# Fitting a minibinder to an acidic strand and its hydrophobic flank

How does a small protein hold a surface that offers backbone hydrogen bonds, carboxylates and greasy side chains all at once? Polar groups need partners when they give up water, while nonpolar ones need a matching shape. That was the problem posed by our target, a VOC domain-containing protein from Chloroflexota.

The target sequence: MARSMYHTGFVVEDMDRAVKFYTEGVGLEIDADMDLSGYGLEQVVGYDNAQIRAVMLKTHDGQILELLQYIEPKGQHRQESQQHPRNLIGAAHLGFMVDDAEASFKKCMELGGQKLNPVVEVLEGLKAAYLQDPDGNWIELVEDSVHKANPFTIIQNRTRP

The starting minibinder, 63 residues long: MDDDDEFVLLYVRFRTEDGDTVDFNVRFNDDGSIDVEPVDGDDDDDDDDRERVRRAVKRFLAL

A model of the two together, with the target as the first chain:
């Protein structure tokens, strides 16, 4: 039985850049910043002689985004450009509830984020933007100033058929 | 020294907020818990850092 979603992990090329993006842009806090090596790491990631810098970032409510920079074996870029389409099969994204989507989006762009769309207000007080971090990981910024406790309330007054 | 009792699961270099580093050895106990021990023996200065490492390692290893 799966009891919960424990954490999400992103692989990054430049940890200092990624940490600035997620702390200053998105608003996460550093929980731990560590260089890891040894048998346990090798067993978990499946690489002999693995060396990884891991940074645990936390939301205000204590959920964890785990950033991993592979030092050995060195991380690999996707064959596609860093910016890739939102409909790429096998891609994932991570959504963050934020207090001010416009402000966070602007900061993320200043910190190396890559946009396809501006922030969109889908309903009064419900704003969203879909963007990539500097390493090409997809994220969403979601602001719900009206339905803070239930951000996925079904939209009842659709204007499209 | 019994090598089984001294097995190091992970070597950790923890970065403090002020940019310093503190090294820890992480060992797995028979009861499923982990010990996080400073390499240089400055026990009194690093209790908060030790607990951050313990928490992060538990998450990383899904313990």
């Amino acid at each position: 039985m799966a009891r919960s979603m424990y954490h999400t992990g992103f692989v990054v090329e430049d940890m200092d850049r990624a940490v600035k993006f997620y702390t200053e842009g998105v608003g996460l806090e550093i929980d731990a910043d560590m260089d890891l090596s040894g048998y346990g790491l090798e067993q978990v990631v499946g690489y002999d002689n693995a060396q990884i810098r891991a940074v645990m970032l936390k939301t205000h409510d204590g959920q964890i985004l785990e950033l991993l920079q592979y030092i050995e074996p060195k991380g690999q870029h996707r064959q596609e450009s860093q910016q890739h389409p939102r409909n790429l099969i096998g891609a994932a994204h991570l959504g963050f509830m934020v207090d001010d989507a416009e402000a966070s989006f602007k900061k993320c762009m200043e910190l190396g984020g890559q946009k396809l769309n501006p922030v969109v207000e889908v309903l009064e007080g419900l704003k969203a933007a879909y963007l990539q971090d500097p390493d090409g990981n997809w994220i969403e910024l979601v602001e719900d100033s009206v339905h803070k406790a239930n951000p996925f309330t079904i939209i009842q007054n659709r204007t499209r058929p | 020294m019994d090598d089984d009792d001294e097995f190091v699961l992970l070597y950790v270099r923890f970065r403090t907020e002020d940019g310093d580093t503190v090294d820890f050895n992480v060992r797995f106990n028979d009861d499923g818990s982990i010990d996080v021990e400073p390499v240089d023996g400055d026990d009194d200065d690093d209790d908060d850092d030790r607990e951050r490492v313990r928490r992060a390692v538990k998450r990383f290893l899904a313990l």

Every structure and every verdict on binding here was computed, and none was measured.

At the start, the binder's first strand, including positions 9 to 15, paired with the target backbone from Asp33 to Gly40. Its helix, including positions 49 to 61, lay against the target's Met34, Leu36 and Met56. Each candidate was compared with the parent sequence, meaning the best design up to that point. Throughout, replaced residues belong to the binder, and the partners they touch belong to the target.

## Candidate 1: Tyr11Arg/Phe28Leu/Gly41Pro/Ala56Gly

Tyr11 rested against Ser37 and Gly38, and Ala56 against Met34 and Met56. The binder's Phe28 and Gly41 had no regular partners. The predicted effect was neutral, so the parent sequence stayed. Arg11 kept only the backbone hydrogen bond to Ser37, and Gly56 just grazed the methionines, suggesting that neither original side chain was essential.

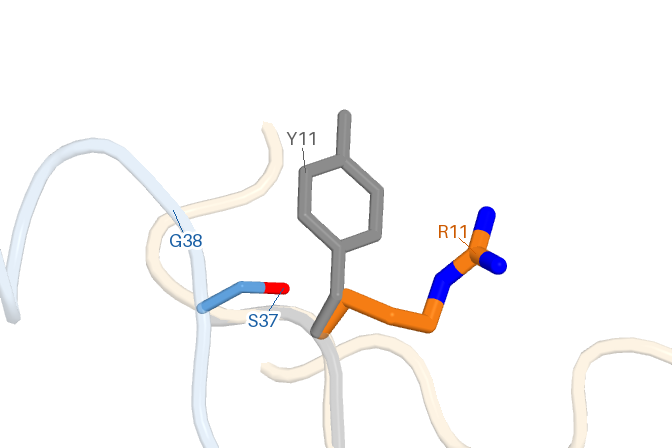
Tyr11Arg beside target Ser37 and Gly38, with the old side chain gray, the new one orange and target residues blue. These views use one predicted model apiece and draw its polar contacts as dashes; the description keeps to bonds found in a majority of the models.

## Candidate 2: Arg13Ile/Arg15Phe/Leu63Glu

Arg13 paired with the backbone of Asp35, Arg15 formed salt bridges to Asp33 and Asp35, and Leu63 brushed Tyr6. Here the predicted effect was negative. Ile13 and Phe15 preserved the backbone pairing and added packing, while Glu63 found no partner. The extra packing probably could not repay the lost salt bridges.

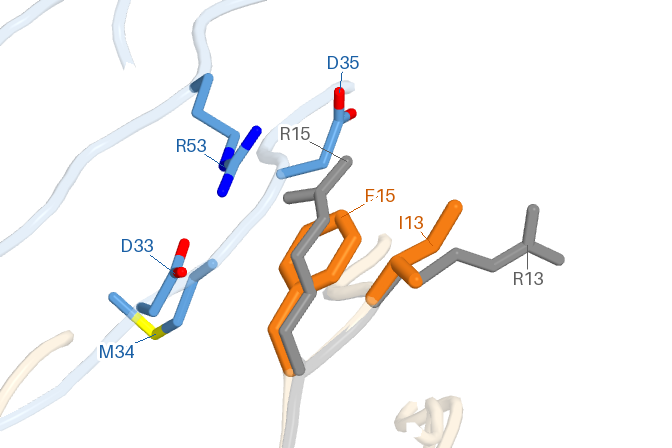
Arg15Phe and Arg13Ile with target Asp33, Met34, Asp35 and Arg53.

## Candidate 3: Tyr11Gln/Arg52Leu/Arg55Ala/Ala56Arg

Tyr11 lay on Ser37 and Gly38. On the helix, Arg52 grazed Asp31 and Ala32, Arg55 bridged to Asp31, and Ala56 met the two methionines. The replacements had a negative predicted effect. Gln11 hydrogen-bonded to Ser37, Leu52 and Ala55 disengaged, and Arg56 took over the Asp31 salt bridge. Abandoning the methionines for a relocated charge pair may have been a poor trade.

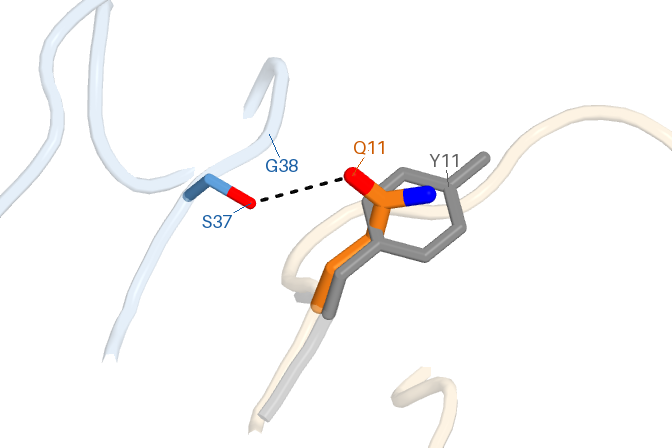
Tyr11Gln beside target Ser37 and Gly38.

## Candidate 4: Phe7Tyr/Leu9Phe/Tyr11Lys/Val12Leu

Phe7 touched Tyr39, Leu9 touched Gly40, Tyr11 covered Ser37 and Gly38, and Val12 sat against Met34 and Leu36. The predicted effect was strongly negative. Backbone pairing survived, and Phe9 and Leu12 kept their partners, but Tyr7 and Lys11 lost their packing. The binder's Arg55 also lost its salt bridge, so several small losses may have accumulated.

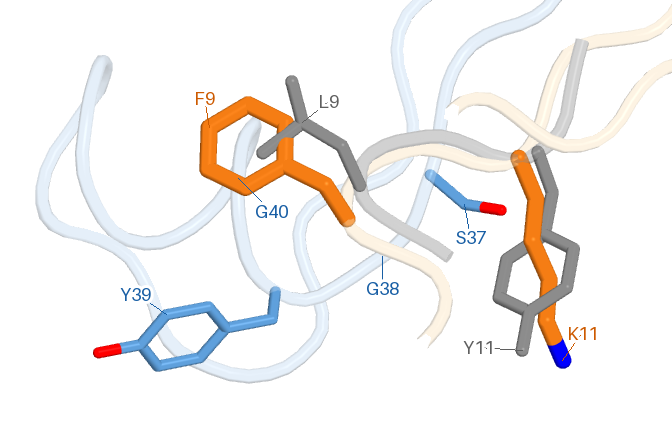
Leu9Phe and Tyr11Lys along target Ser37 to Gly40.

## Candidate 5: Arg13Tyr/Arg15Asn/Arg52Gln/Val57Ile

Arg13 and Arg15 faced Asp35 and Asp33, while Arg52 skimmed Asp31 and Ala32, and Val57 skimmed Met34. The prediction came out negative. Tyr13 leaned on Asp35 and Asn15 hydrogen-bonded to both Asp33 and Asp35, but the salt bridges from binder positions 15 and 55 disappeared. Neutral hydrogen bonds seemed an inadequate substitute for complementary charge.

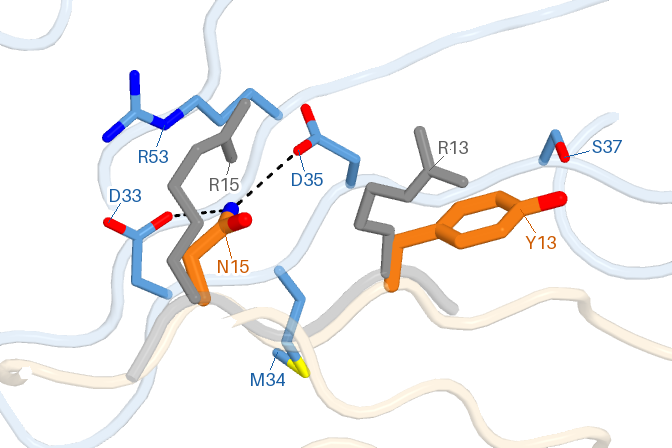
Arg15Asn and Arg13Tyr near target Asp33, Asp35 and Arg53.

## Candidate 6: Arg15Gly/Val53Ala/Ala56Gln/Phe60Leu

Arg15 held its two aspartates, Val53 and Ala56 shared Met34, and Phe60 reached Leu36, Leu41, Met56, Glu66 and Leu68. The predicted effect was large and negative, and the binder could no longer be placed reliably. Disturbing strand and helix together was plausibly too much, though no single replacement could be blamed.

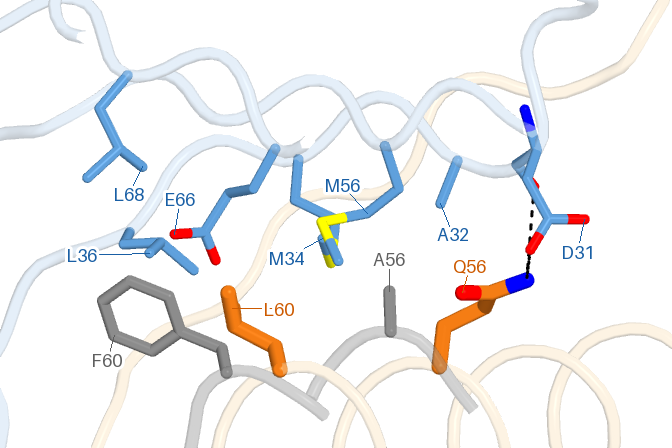
Phe60Leu and Ala56Gln with target residues including Met34, Leu36 and Met56.

## Candidate 7: Tyr11Arg/Asp18Ala/Ala56Gly/Lys58Arg

Tyr11 contacted Ser37 and Gly38, Ala56 met the methionines, Lys58 brushed Tyr6, and Asp18 had no lasting partner. This combination had a negative predicted effect. Arg11 and Gly56 behaved as in the neutral first candidate, and Arg58 still only brushed Tyr6. The contacts did not explain the difference.

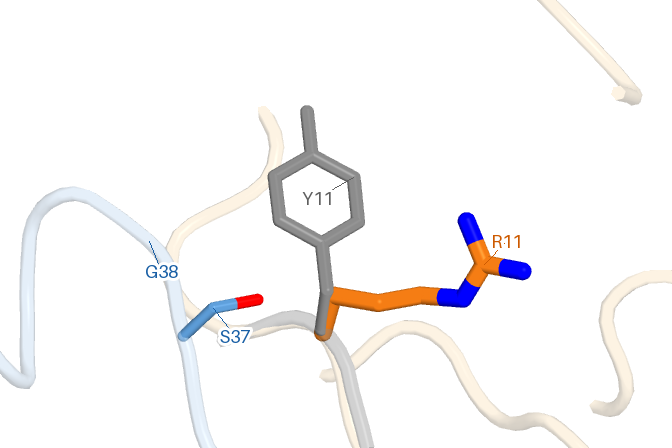
Tyr11Arg next to target Ser37 and Gly38.

## Candidate 8: Leu9Trp/Arg13Val/Arg15Phe

Leu9 rested on Gly40, and the two arginines ran alongside Asp35 and Asp33. Replacing them gave a negative predicted effect. Trp9 kept its backbone bonds but lost the packing against Gly40. Val13 and Phe15 laid nonpolar groups against the aspartates, and the missing salt bridges were again a likely cost.

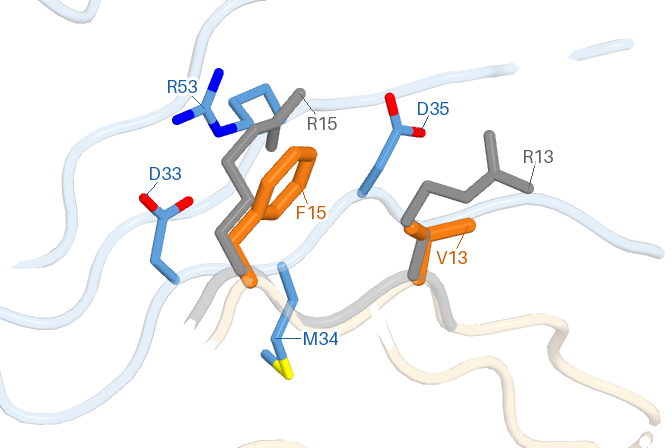
Arg15Phe and Arg13Val with target Asp33, Met34, Asp35 and Arg53.

## Candidate 9: Leu10Phe/Arg13Ile/Arg15Ala/Ala62Ser

Leu10 lay against Gly40 and Leu41, the arginines faced the acidic strand, and Ala62 grazed Tyr6. The predicted effect was sharply negative. Phe10 retained its partners, Ile13 leaned on Asp35 and Ser62 settled against Tyr6. However, Ala15 could form no salt bridges and the binder's Leu9 lost its packing on Gly40, which probably outweighed those gains.

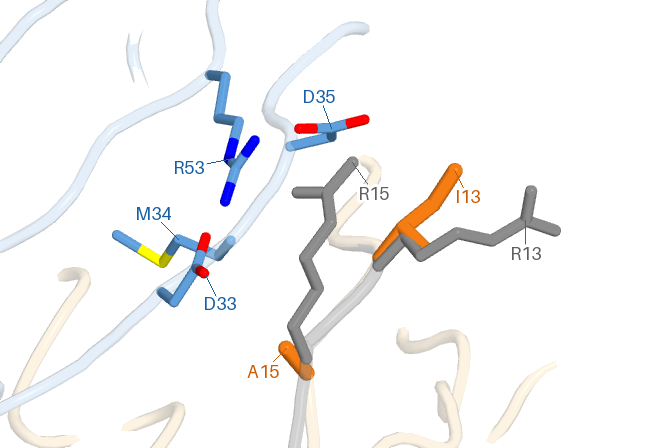
Arg15Ala and Arg13Ile opposite target Asp33, Met34, Asp35 and Arg53.

## Candidate 10: Leu10Val/Ala56Gly/Arg59His/Phe60Val

Leu10 touched Gly40 and Leu41, and Ala56 the methionines. Arg59 met Tyr6 and Ile64 and bridged to Asp31, while Phe60 spread across the patch around Leu36. The predicted effect was positive, and this candidate became the parent sequence.

His59 gave up the salt bridge but hydrogen-bonded to His7, nestling among Tyr6, Met56 and Ile64. Val60 touched Leu36 and made a backbone hydrogen bond with Glu66. Val10 kept its partners, and Gly56 made only glancing contact. Elsewhere, the binder's Arg52 gained packing against Asp31, and its Leu61 against Leu41. Smaller side chains may have let the helix seat better, although the credit belonged to the four replacements jointly.

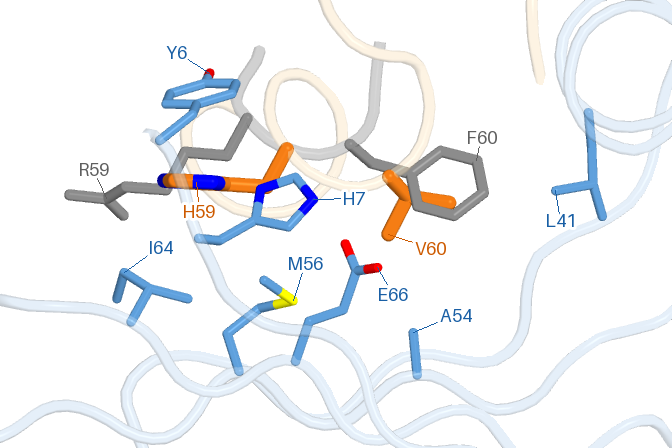
Phe60Val and Arg59His among target residues including Tyr6, His7, Met56 and Glu66.

## Candidate 11: Val10Asn/Arg52Tyr/Val57Trp

In the new parent sequence, Val10 met Gly40 and Leu41, Arg52 lay on Asp31, and Val57 skimmed Met34 and Leu36. A strongly negative predicted effect followed, with no dependable bound arrangement. A polar amide at a greasy contact, or two bulky rings on the helix, could have been responsible.

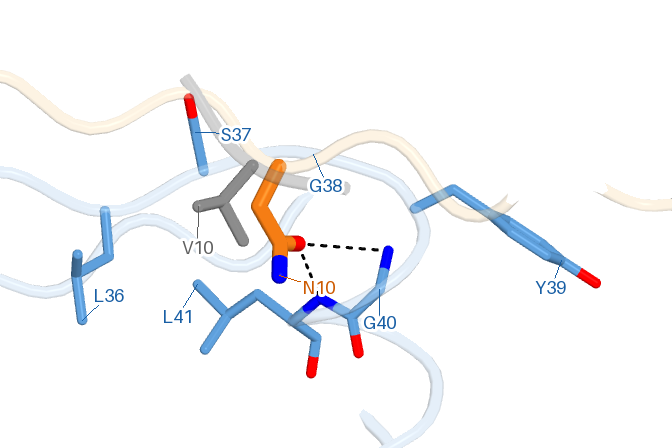
Val10Asn with target Leu36 to Leu41.

## Candidate 12: Phe7His/Leu9Tyr/Leu61Met

Phe7 had no persistent contact in this parent sequence, Leu9 made backbone bonds to Tyr39 and Gly40, and Leu61 touched Leu41 and Val44. The predicted effect was negative. His7 stayed unengaged and Met61 added Gly40, but Tyr9 lost the Tyr39 bond and the binder's Val10 left Leu41. This end of the strand had perhaps loosened.

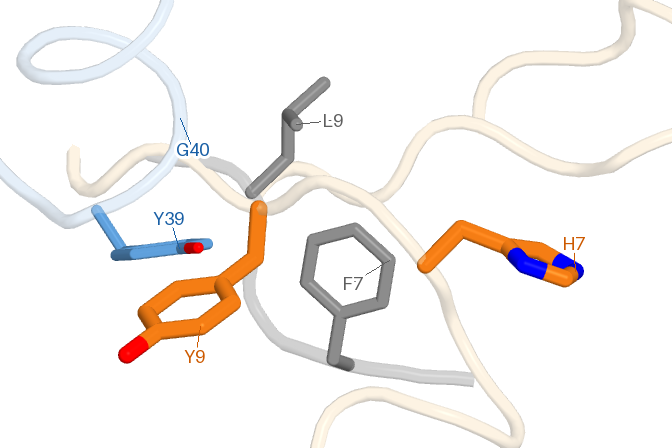
Leu9Tyr and Phe7His near target Tyr39 and Gly40.

## Candidate 13: Arg13Tyr/Arg52Tyr/Val53Gly/His59Val

Arg13 paired with Asp35, Arg52 touched Asp31, Val53 touched Met34, and His59 bonded to His7. The effect was predicted to be heavily negative, and no trustworthy placement emerged. Valine could not supply the histidine's side-chain hydrogen bond, and glycine removed a hydrophobic contact, so both were plausible contributors.

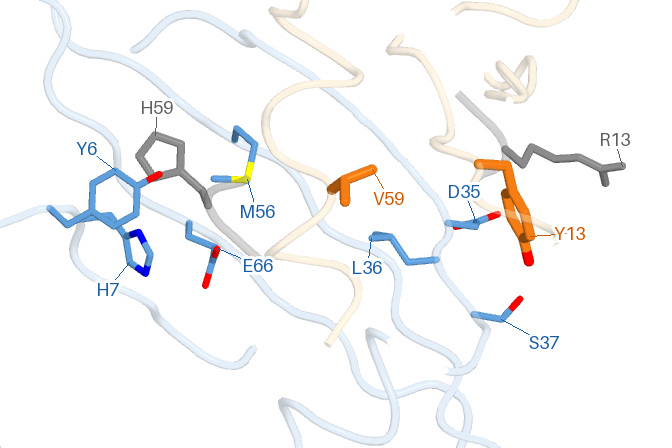
His59Val and Arg13Tyr, laid onto the earlier design's pose, near target Tyr6, His7 and Asp35.

## Candidate 14: Phe28Leu/Lys58Arg/Ala62Gly

Phe28, on the binder's second strand, had no regular target partner, while Lys58 and Ala62 only brushed Tyr6. The predicted effect proved positive, and all three replacements entered the parent sequence. Arg58 still brushed Tyr6, and neither Leu28 nor Gly62 held a contact, so the interface offered no clear explanation.

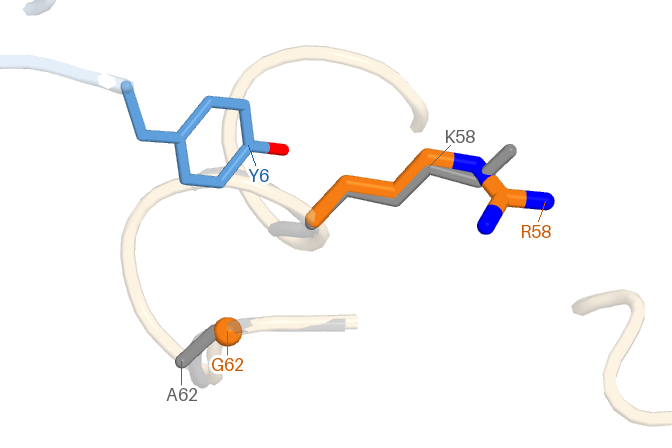
Lys58Arg and Ala62Gly near target Tyr6.

## Candidate 15: Val10Thr/Arg13Lys/Arg52Met/Val60Tyr

Val10 sat against Gly40 and Leu41, Arg13 paired with Asp35, Arg52 touched Asp31, and Val60 engaged Leu36 and Glu66. The predicted effect was strongly negative. Lys13 kept its pairing, but Thr10 shifted to Leu36 and Met52 disengaged. Tyr60 reached further, to residues including Ile52 and Leu68, yet lost the backbone bond with Glu66. Its bulk may have unseated the helix.

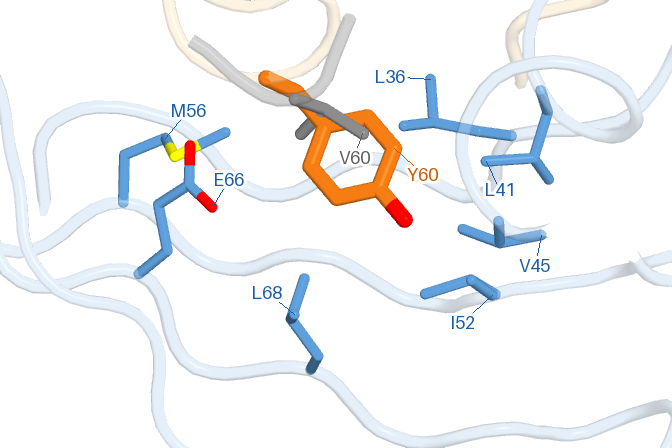
Val60Tyr among target residues including Leu36, Ile52, Glu66 and Leu68.

## Candidate 16: Leu9Arg/Tyr11Pro/Arg55His/Val60Phe

Leu9 paired with Tyr39 and Gly40, and Tyr11 with Ser37. Arg55 bridged to Asp31, and Val60 bonded to Glu66. Together the replacements had a large negative predicted effect. Arg9 lost the Tyr39 bond, Pro11 kept a bond to Ser37, and His55 exchanged the salt bridge for a hydrogen bond. Phe60, like tyrosine, gained packing but lost the Glu66 bond, suggesting that broader contact could not offset these polar losses.

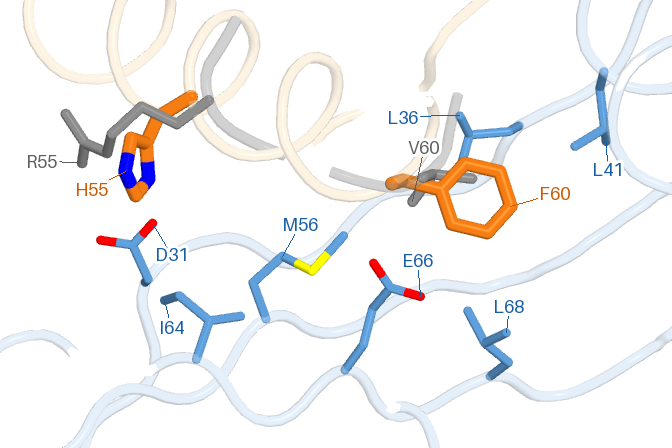
Val60Phe and Arg55His near target Asp31, Leu36, Ile64 and Glu66.

## Candidate 17: Phe14Trp/Arg55Tyr/Leu61Tyr/Leu63Ile

Phe14 rested on Ala32, Arg55 held Asp31, Leu61 met Leu41 and Val44, and Leu63 grazed Tyr6. The prediction was steeply negative. Trp14 added Met34 and Tyr61 added Gly40, but Tyr55 lost the salt bridge and Ile63 had no partner. The binder's Val10 lost both Gly40 and Leu41, possibly crowded out by Tyr61.

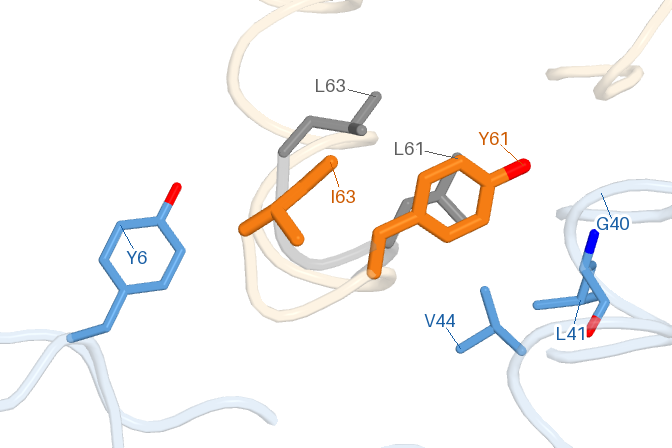
Leu61Tyr and Leu63Ile with target Tyr6, Gly40, Leu41 and Val44.

## Candidate 18: Leu9Gln/Tyr11Phe/Phe14Trp/Arg55His

Leu9 covered Gly40, Tyr11 covered Gly38, Phe14 touched Ala32, and Arg55 bridged to Asp31. The predicted effect was negative by a wide margin. Gln9 and Phe11 kept only their backbone bonds, Trp14 added Met34, and His55 hydrogen-bonded to Asp31. Losing the salt bridge and uncovering the target's glycine-rich loop probably both mattered.

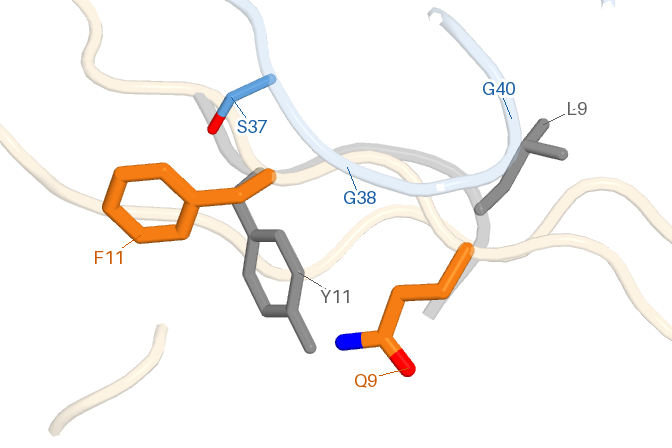
Leu9Gln and Tyr11Phe beside target Ser37, Gly38 and Gly40.

## Candidate 19: Val8Ile/Arg27Phe/Asp49Asn

Val8 in a loop, Arg27 on the second strand and Asp49 on the helix all lacked lasting target contacts. The predicted effect was negligible, and the parent sequence was retained. The new residues also stayed clear of the target, which likely explained the tolerance, although the binder's Val10 gained Ser37 and its Val12 lost Leu36.

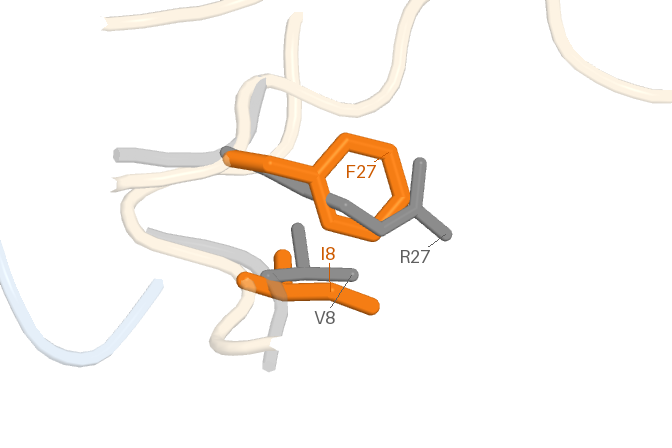
Val8Ile and Arg27Phe, with no target residue near enough to draw.

## What the target asked of a binder

The best design overall was candidate 14, carrying Leu10Val/Phe28Leu/Ala56Gly/Lys58Arg/Arg59His/Phe60Val/Ala62Gly. Its predicted binding was far better than the starting design's, and its interface was modelled with confidence.

The final sequence: MDDDDEFVLVYVRFRTEDGDTVDFNVRLNDDGSIDVEPVDGDDDDDDDDRERVRRGVRHVLGL

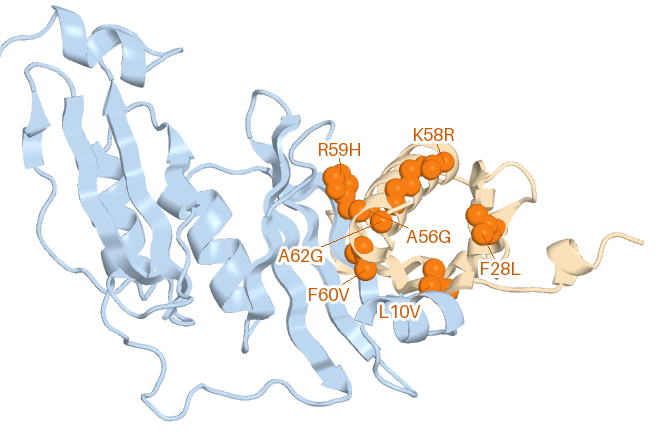
The final complex, with the target pale blue, the binder pale orange and side chains that differ from the start as orange spheres.

Because replacements always came in groups, the preferences at individual positions remained inferences. On the strand, the predictions favored backbone pairing through binder positions 9, 11, 13 and 15, with Arg15 answering the target's Asp33 and Asp35. They favored modest aliphatic residues, Leu9 and Val10, against the target loop around Gly40, with Val12 and Phe14 covering nonpolar parts of the target strand.

On the helix, they favored Arg52 and Arg55 beside the target's Asp31, Val53 on its Met34, and Leu61 on its Leu41 and Val44. Between those anchors, the preferred combination was compact: Gly56, a His59 able to bond to the target's His7, and a Val60 that touched Leu36 while allowing the backbone bond with Glu66.

The changes to avoid, by these predictions, were removing the positive charge at binder position 15 or 55, making position 10 polar, and adding aromatic bulk at 9, 60 or 61 of the compact design. Larger side chains often touched more of the target, but the favored designs kept both their backbone hydrogen bonds and those two charged anchors.